How does a binder grip a surface that offers only scattered hydrophobic footholds among polar side chains and exposed backbone? It has to cover the greasy spots while replacing the hydrogen bonds that the polar groups would otherwise make with water. That is the problem facing a nanobody at this site on an HNH endonuclease from Neisseriaceae. All structures and binding effects described here come from computation, and none has been measured.

Target: MPIKNLAVGNILTNRELMDRFKVSNSGGMRRGHQTNSLVLVHNTTSSTTDSIYHDEWKVVNGKRILHYTGMGQVGDQDINFSQNKTLSESNMNNVNIYLFSNDAPNSYKYEGKVRLSSSPYSAQQKDKNGELRKVYVFPLELI

Starting nanobody, numbered sequentially: EVQLVESGGGVVQPGGSLRLSCVASRIILGLRVVAWYRQTPGNQRDWLATIFTDGSTYYADSVKGRFTVSRDNAKNTVYLQMNSLRPEDTALYYCRDLREGYWGQGTLVTVSS

The two are predicted to dock like this:
């Protein structure tokens, strides 16, 4: 199925996500060079207390903004690392960003295309070992 | 308003079986990806199984081989067949329409000797 036929609310398996976007089989930020895409996965499933990504929807003036935590499980995150860089530069690099929510294993619900609503910012959050560390948070709005 | 209603819970001895039902109002479950979860007091809801619109199914390792999810579109119903029940399967069981994300009130399963 081409990307253009993807409707908000459609639920894809991991295989379908990989096939449509030509992305890897795992990770919260998956770059698809062949499709000029960046797939973001917002994990909403219940997880252990050692979950390290604290993504959060906030409503500002009636608009929903997803505060999406960058890549990096241990120690301070690097804004220039891997897809953190792709996302931080997305206003200039013409990469299309597609947001999915993962409410159950192998179930990825398409939420829509997103863009940075404002500059990424740093925050303190616990890493997978429970140690405070610097993360980067990307404010994303649906287009 | 969409409502999901689970039923079929009860008390059963270890090794026993139960079949849970999930019925919905105002949506056609055959057109939805439906998942089952369970919850014990003080814990978050654990995913158990998912059935997709094409009928394919996926299971958590803890229940694989013992639980089977299925649907009957004529009755607008999704089932969870639970076999070889163990005391650790005691929980409140929920179905969920993954498109809209609604939860029901749940149905209680108690496995005790």
């Amino acid at each position: 199925m081409p990307i253009k036929n993807l409707a908000v609310g459609n639920i894809l398996t991991n295989r379908e996500l990989m096939d449509r976007f030509k992305v890897s089989n795992s990770g919260g930020m998956r770059r698809g060079h062949q499709t000029n895409s960046l797939v973001l996965v917002h994990n909403t499933t219940s997880s252990t207390t050692d979950s390290i990504y604290h993504d959060e929807w906030k409503v500002v003036n009636g608009k929903r903004i997803l505060h999406y935590t960058g890549m990096g499980q241990v120690g301070d995150q690097d804004i220039n690392f891997s897809q953190n860089k792709t996302l931080s530069e997305s206003n200039m690099n013409n990469v299309n960003i597609y947001l999915f929510s993962n409410d159950a294993p192998n179930s990825y619900k398409y939420e829509g295309k997103v863009r940075l609503s404002s500059s990424p910012y740093s925050a303190q959050q616990k890493d997978k070992n429970g140690e405070l560390r610097k993360v980067y948070v990307f404010p994303l709005e649906l287009i | 308003e969409v409502q999901l209603v689970e039923s079929g819970g009860g008390v059963v001895q270890p090794g026993g079986s139960l079949r849970l039902s999930c019925v919905a109002s105002r949506i056609i479950l055959g057109l939805r990806v439906v998942a089952w979860y369970r919850q014990t007091p003080g814990n978050q809801r654990d995913w158990l199984a998912t059935i997709f619109t094409d009928g394919s199914t996926y299971y958590a390792d803890s229940v694989k081989g013992r639980f089977t999810v299925s649907r009957d579109n004529a009755k607008n119903t999704v089932y969870l067949q639970m076999n070889s029940l163990r005391p650790e399967d005691t929980a409140l069981y929920y179905c969920r329409d993954l498109r809209e994300g609604y939860w029901g009130q749940g149905t209680l399963v108690t496995v005790s000797s």

At the outset, the binder's Val33 rests on the target's Ile11, Phe52 on Thr13, Tyr58 on Asn106, Trp47 on Ala104 and Pro105, and Gln44 on Ser46. The binder's Tyr37 hydrogen-bonds to the backbone of the target's Asp103. Each round makes one replacement in the template, meaning the best design so far.

## Round 1: Arg99→Asp

Predicted engagement of the target by the Arg99→Asp variant wanes sharply. In CDR3, the binder's Arg99 lies against the target's Gly9 and uses its backbone to hydrogen-bond with Lys109. With aspartate, no reliable binding arrangement emerges. A negative charge may sit badly near the backbone oxygens around Gly9, even with a lysine nearby. Arginine stays.

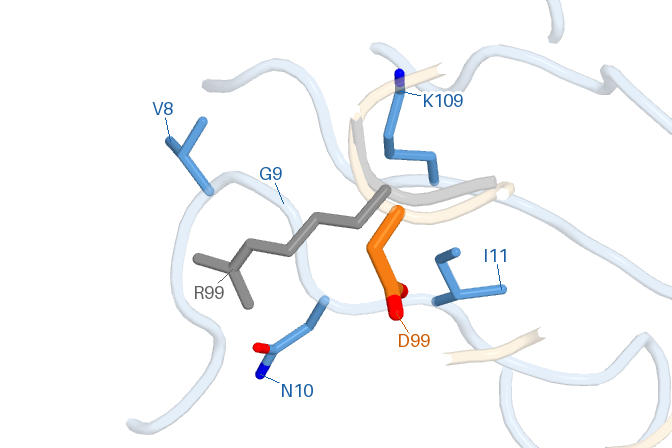
Arg99→Asp laid onto the template's pose near Gly9, Ile11 and Lys109, with the old side chain gray, the new one orange and target residues blue. In every panel, a dashed line is a polar contact in that particular model; the discussion ignores those that don't recur across predictions.

## Round 2: Arg99→Glu

For Arg99→Glu, the model reports severely impaired binding. Glutamate reaches farther than aspartate, yet it too leaves the complex without a dependable pose. The shared result suggests that charge is the trouble, more than reach. The template is unchanged.

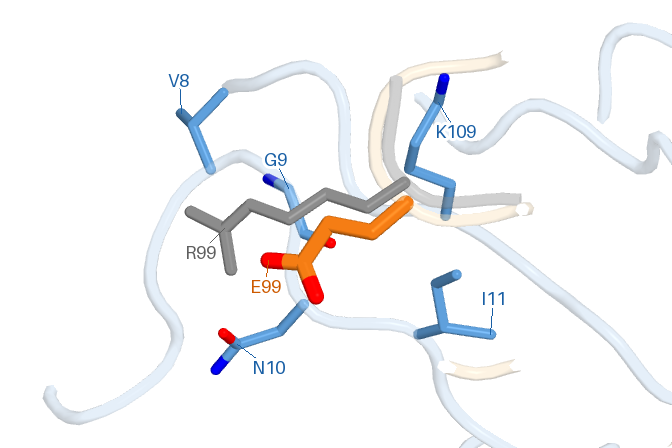
Arg99→Glu overlaid on the template's pose beside the target's Gly9, Ile11 and Lys109.

## Round 3: Leu98→Met

If Leu98→Met were made, binding would probably be compromised. This CDR3 leucine only grazes the target's Ile11, Asp103, Ala104, Ser107 and Lys109, and the methionine variant cannot be placed with confidence. Such light contacts explain little, though a compact, branched side chain may fit better than a flexible one. Leucine is kept.

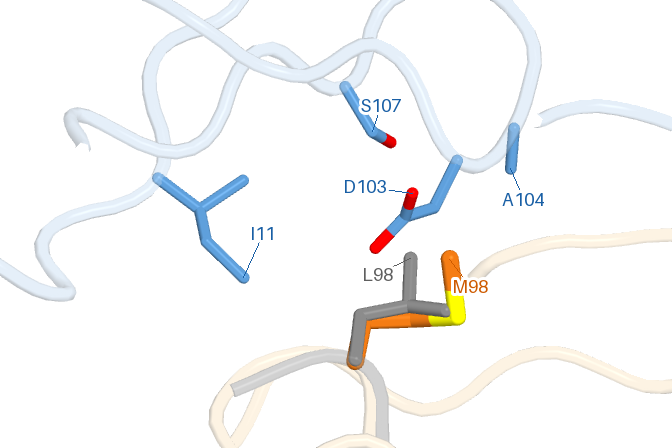
Leu98→Met superimposed on the template's pose among the target's Ile11, Asp103, Ala104 and Ser107.

## Round 4: Phe52→Asn

Introduce Phe52→Asn and what you get is a steep decline in predicted binding. The CDR2 phenylalanine sets its ring against the target's Thr13, whereas the asparagine variant finds no convincing fit. A small amide probably cannot stand in for that broad nonpolar face, so the ring remains.

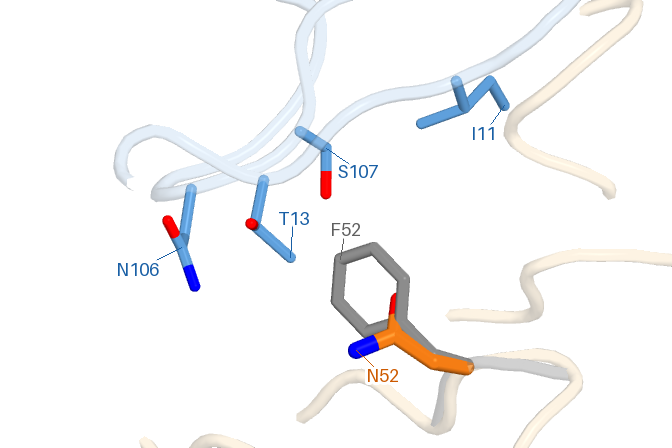
Phe52→Asn laid over the template's pose near the target's Ile11, Thr13 and Asn106.

## Round 5: Arg99→Asn

Here Arg99→Asn raises predicted binding. Where arginine merely leaned on the target's Gly9, asparagine hydrogen-bonds to its backbone and also nestles against Ile11. The backbone bond to Lys109 survives in this model.

Asparagine is nearly the same shape as aspartate, but it is neutral and can donate a hydrogen bond, which plausibly suits this exposed strand. The variant becomes the template.

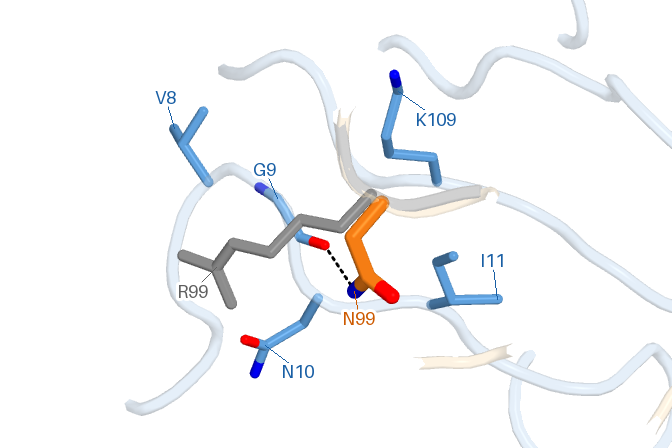
Arg99→Asn beside the target's Gly9, Asn10, Ile11 and Lys109.

## Round 6: Glu100→Lys

Modelled engagement of the target intensifies with Glu100→Lys. Neither side chain at this CDR3 position touches the target consistently, and elsewhere the binder's Trp47 loses contact with the target's Ala104. The contacts therefore don't account for the gain, which might reflect longer-range electrostatics or a change in the loop's preferred shape. Lys100 joins Asn99 in the template.

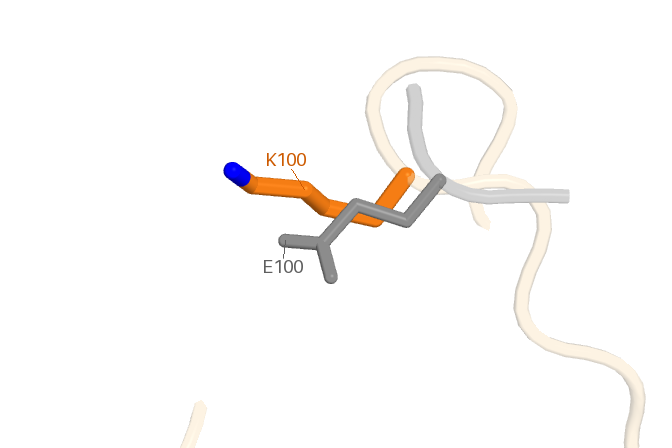
Glu100→Lys, with no target residue close enough to be drawn.

## Round 7: Phe52→Leu

The model's verdict on Phe52→Leu is impaired binding. Leucine only brushes the target's Thr13, where phenylalanine sat firmly, and the surrounding contacts shift. The binder's Tyr58 trades its packing against Pro105 and Asn106 for a hydrogen bond to Asn106, while Trp47 regains the target's Ala104 and Leu98 loses its hold there.

Being hydrophobic seems insufficient without the ring's size and flat shape. Phe52 is retained.

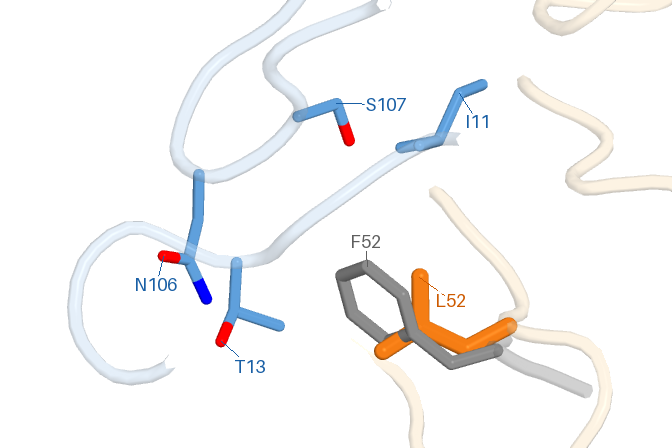
Phe52→Leu near the target's Ile11, Thr13, Asn106 and Ser107.

## Round 8: Asn99→Thr

Making Asn99→Thr would probably weaken binding. Threonine shows a backbone hydrogen bond to the target's Lys109, but gives up both the bond to Gly9 and the contact with Ile11. Its short, branched side chain apparently cannot put a donor where asparagine does. The template keeps Asn99.

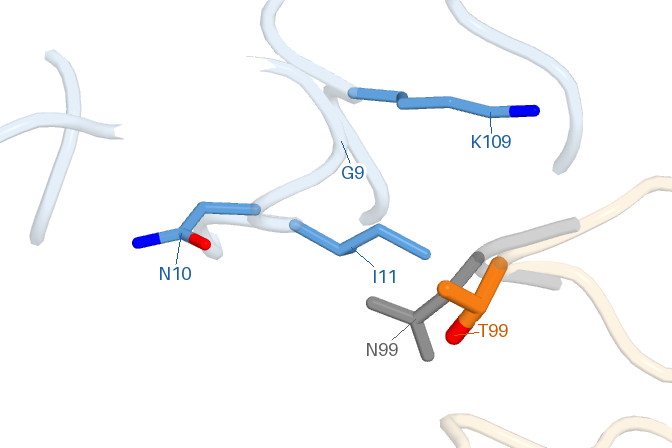
Asn99→Thr alongside the target's Gly9, Ile11 and Lys109.

## Round 9: Val33→Leu

Introduce Val33→Leu and predicted binding falls a long way. The CDR1 valine meets the target's Ile11 in a simple hydrophobic contact, but leucine yields no trustworthy pose. Since both are nonpolar, the extra length or different branching is the likely obstacle. Valine stays.

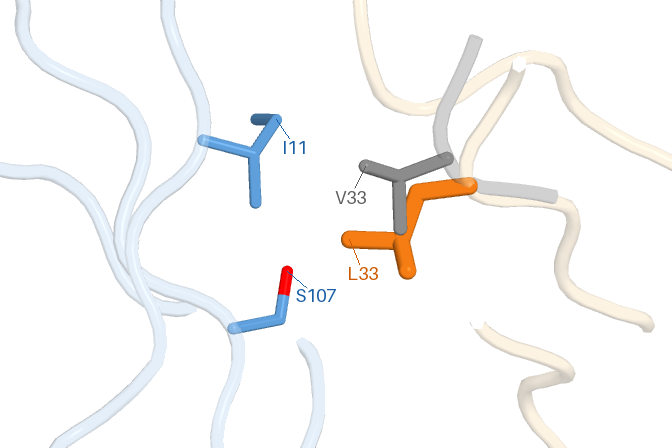
Val33→Leu next to the target's Ile11 and Ser107.

## Round 10: Asn99→His

Here Asn99→His lowers predicted binding. Histidine preserves the contact with the target's Ile11 and makes a backbone hydrogen bond to Lys109, yet the bond to Gly9 disappears. Its ring can donate hydrogen bonds, so the shortfall is probably one of geometry. Asparagine holds its place.

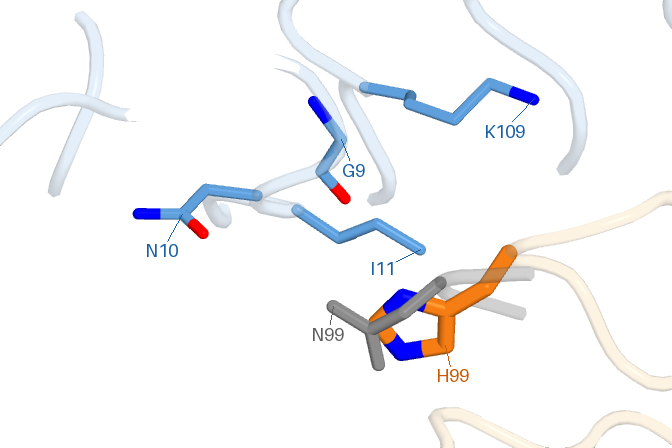
Asn99→His beside the target's Gly9, Ile11 and Lys109.

## Round 11: Leu98→Glu

Computed engagement by the Leu98→Glu variant wanes drastically. In the current template, leucine sits against the target's Ala104, and with glutamate the docking becomes uncertain. Putting a carboxylate by a methyl group, close to the target's acidic Asp103, is likely costly. That would fit a larger penalty than methionine incurred, and Leu98 stays.

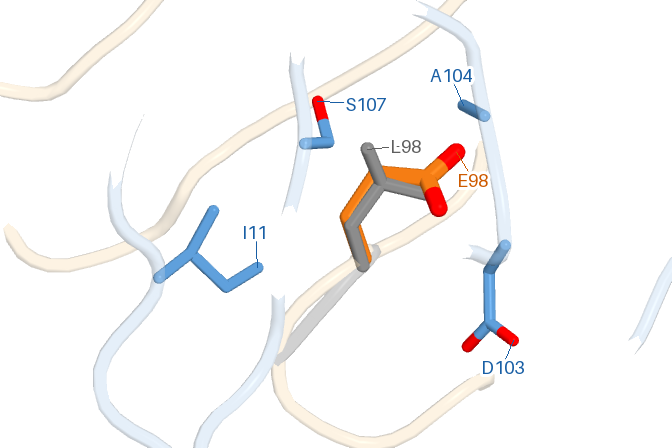
Leu98→Glu overlaid on the template's pose near the target's Ile11, Asp103 and Ala104.

## Round 12: Asn99→Tyr

For Asn99→Tyr, the model returns greatly impaired binding. Tyrosine lies against the target's Gly9 and bonds to Lys109 through its backbone, but loses the Gly9 hydrogen bond and the Ile11 contact. Elsewhere, the binder's Gln44 gains packing and a hydrogen bond with the target's Ser46, without making up the loss.

The rigid ring may simply be too bulky here. Evidently the Lys109 bond does not by itself mark out a better design, and Asn99 remains.

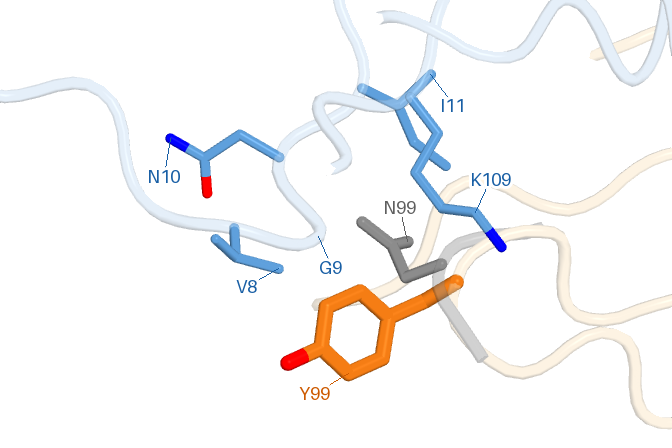
Asn99→Tyr near the target's Val8, Gly9, Ile11 and Lys109.

## Round 13: Ser56→Arg

If Ser56→Arg were made, binding would be expected to improve. The CDR2 serine has no lasting contact with the target, while arginine reaches Glu16, on a helix, and forms a salt bridge. The binder's Phe52 also gains contact with Ile11, and Tyr58 moves from Pro105 and Asn106 to Thr13.

The charge pair probably drives the gain, though the repacking may contribute. Arg56 enters the template.

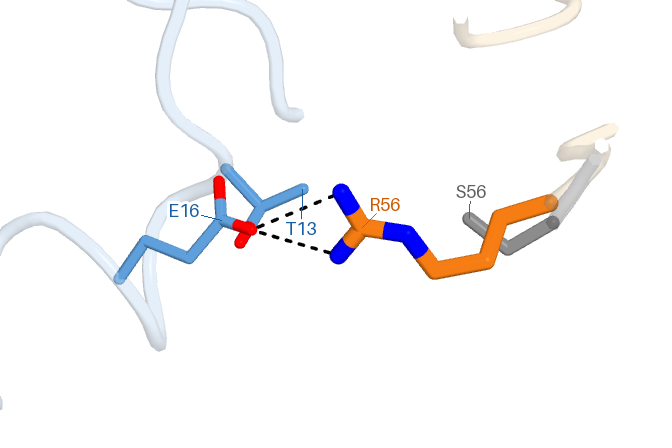
Ser56→Arg with the target's Thr13 and Glu16.

## Round 14: Arg96→Gly

Introduce Arg96→Gly and the prediction is a major decline in binding. This arginine, at the base of CDR3, has only glancing contact with the target's Asp103, yet without it no pose is well supported. That contact hardly explains so large a loss. Glycine may loosen the loop, or the positive charge may matter near Asp103. Arginine is kept.

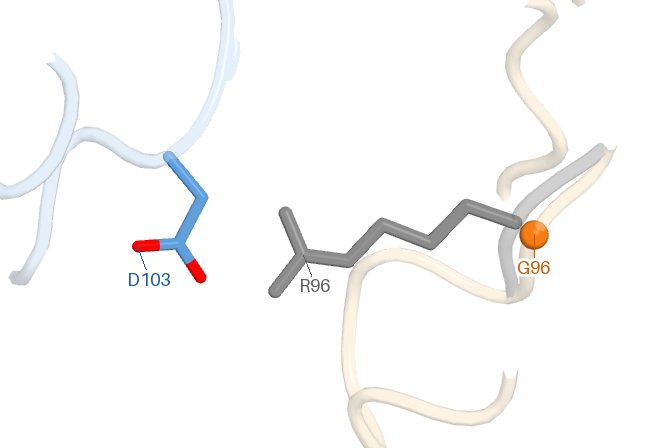
Arg96→Gly superimposed on the template's pose near the target's Asp103.

## Round 15: Phe52→Lys

Here Phe52→Lys lowers predicted binding dramatically. The ring now covers both Ile11 and Thr13 of the target, and the lysine variant has no credible docking arrangement. Although the target's Glu16 is nearby, a flexible, charged chain seems a poor substitute for an aromatic face. Phe52 stays.

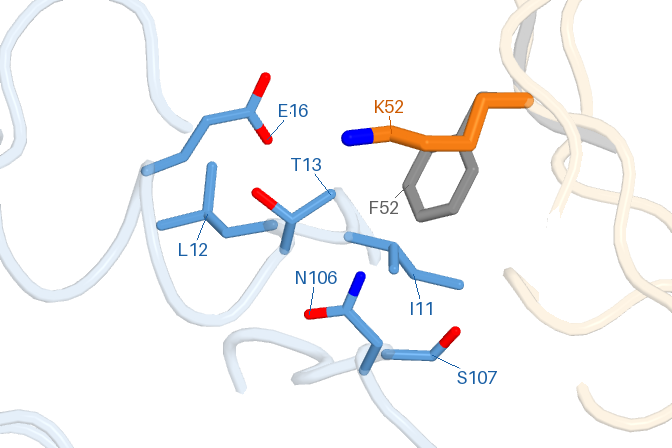
Phe52→Lys laid onto the template's pose near the target's Ile11, Thr13 and Glu16.

## Round 16: Val33→Tyr

Predicted engagement of the target falls away sharply with Val33→Tyr. Valine's contact with the target's Ile11 gives way to a complex that cannot be reliably positioned. Together with the leucine result, this suggests there is little spare room here. Valine is retained.

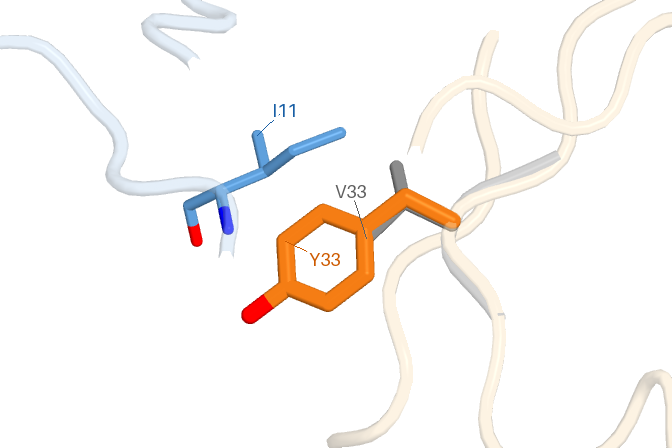
Val33→Tyr overlaid on the template's pose beside the target's Ile11.

## What this target wants

The best design is the template from round 13, carrying Ser56→Arg, Arg99→Asn and Glu100→Lys. Its predicted binding is far better than that of the starting nanobody, although confidence in the modelled interface is only moderate.

Final sequence: EVQLVESGGGVVQPGGSLRLSCVASRIILGLRVVAWYRQTPGNQRDWLATIFTDGRTYYADSVKGRFTVSRDNAKNTVYLQMNSLRPEDTALYYCRDLNKGYWGQGTLVTVSS

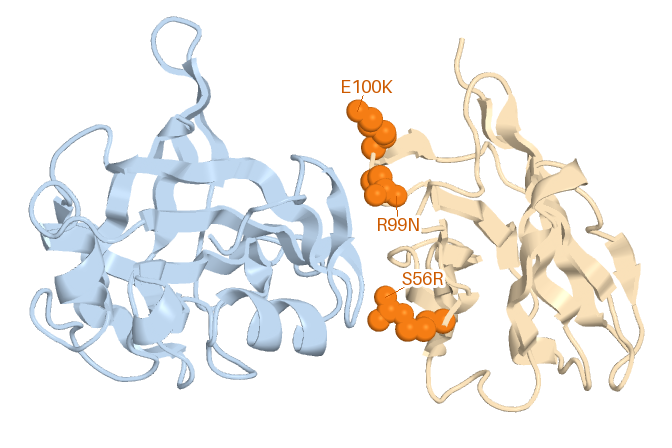
The whole final complex, with the target pale blue, the binder pale orange and the side chains that differ from the start as orange spheres.

The predictions favor closely fitted nonpolar contacts: a small valine at binder position 33 against the target's Ile11, an aromatic ring at 52 across Ile11 and Thr13, and leucine at 98 against Ala104. The binder's Tyr37, Trp47 and Tyr58 complete the surface at the target's Asp103 backbone, Pro105 and Thr13 respectively, though none was varied.

Around these, the predictions favor polar groups with the right reach: a short neutral amide at binder position 99 for the Gly9 backbone, and a long positive side chain at 56 for Glu16. They also prefer lysine to glutamate at 100 and arginine to glycine at 96, for reasons the contacts leave open. They argue against acids at 98 or 99, a bulky ring at 99, enlarging Val33, and trading the ring at 52 for a smaller or charged side chain.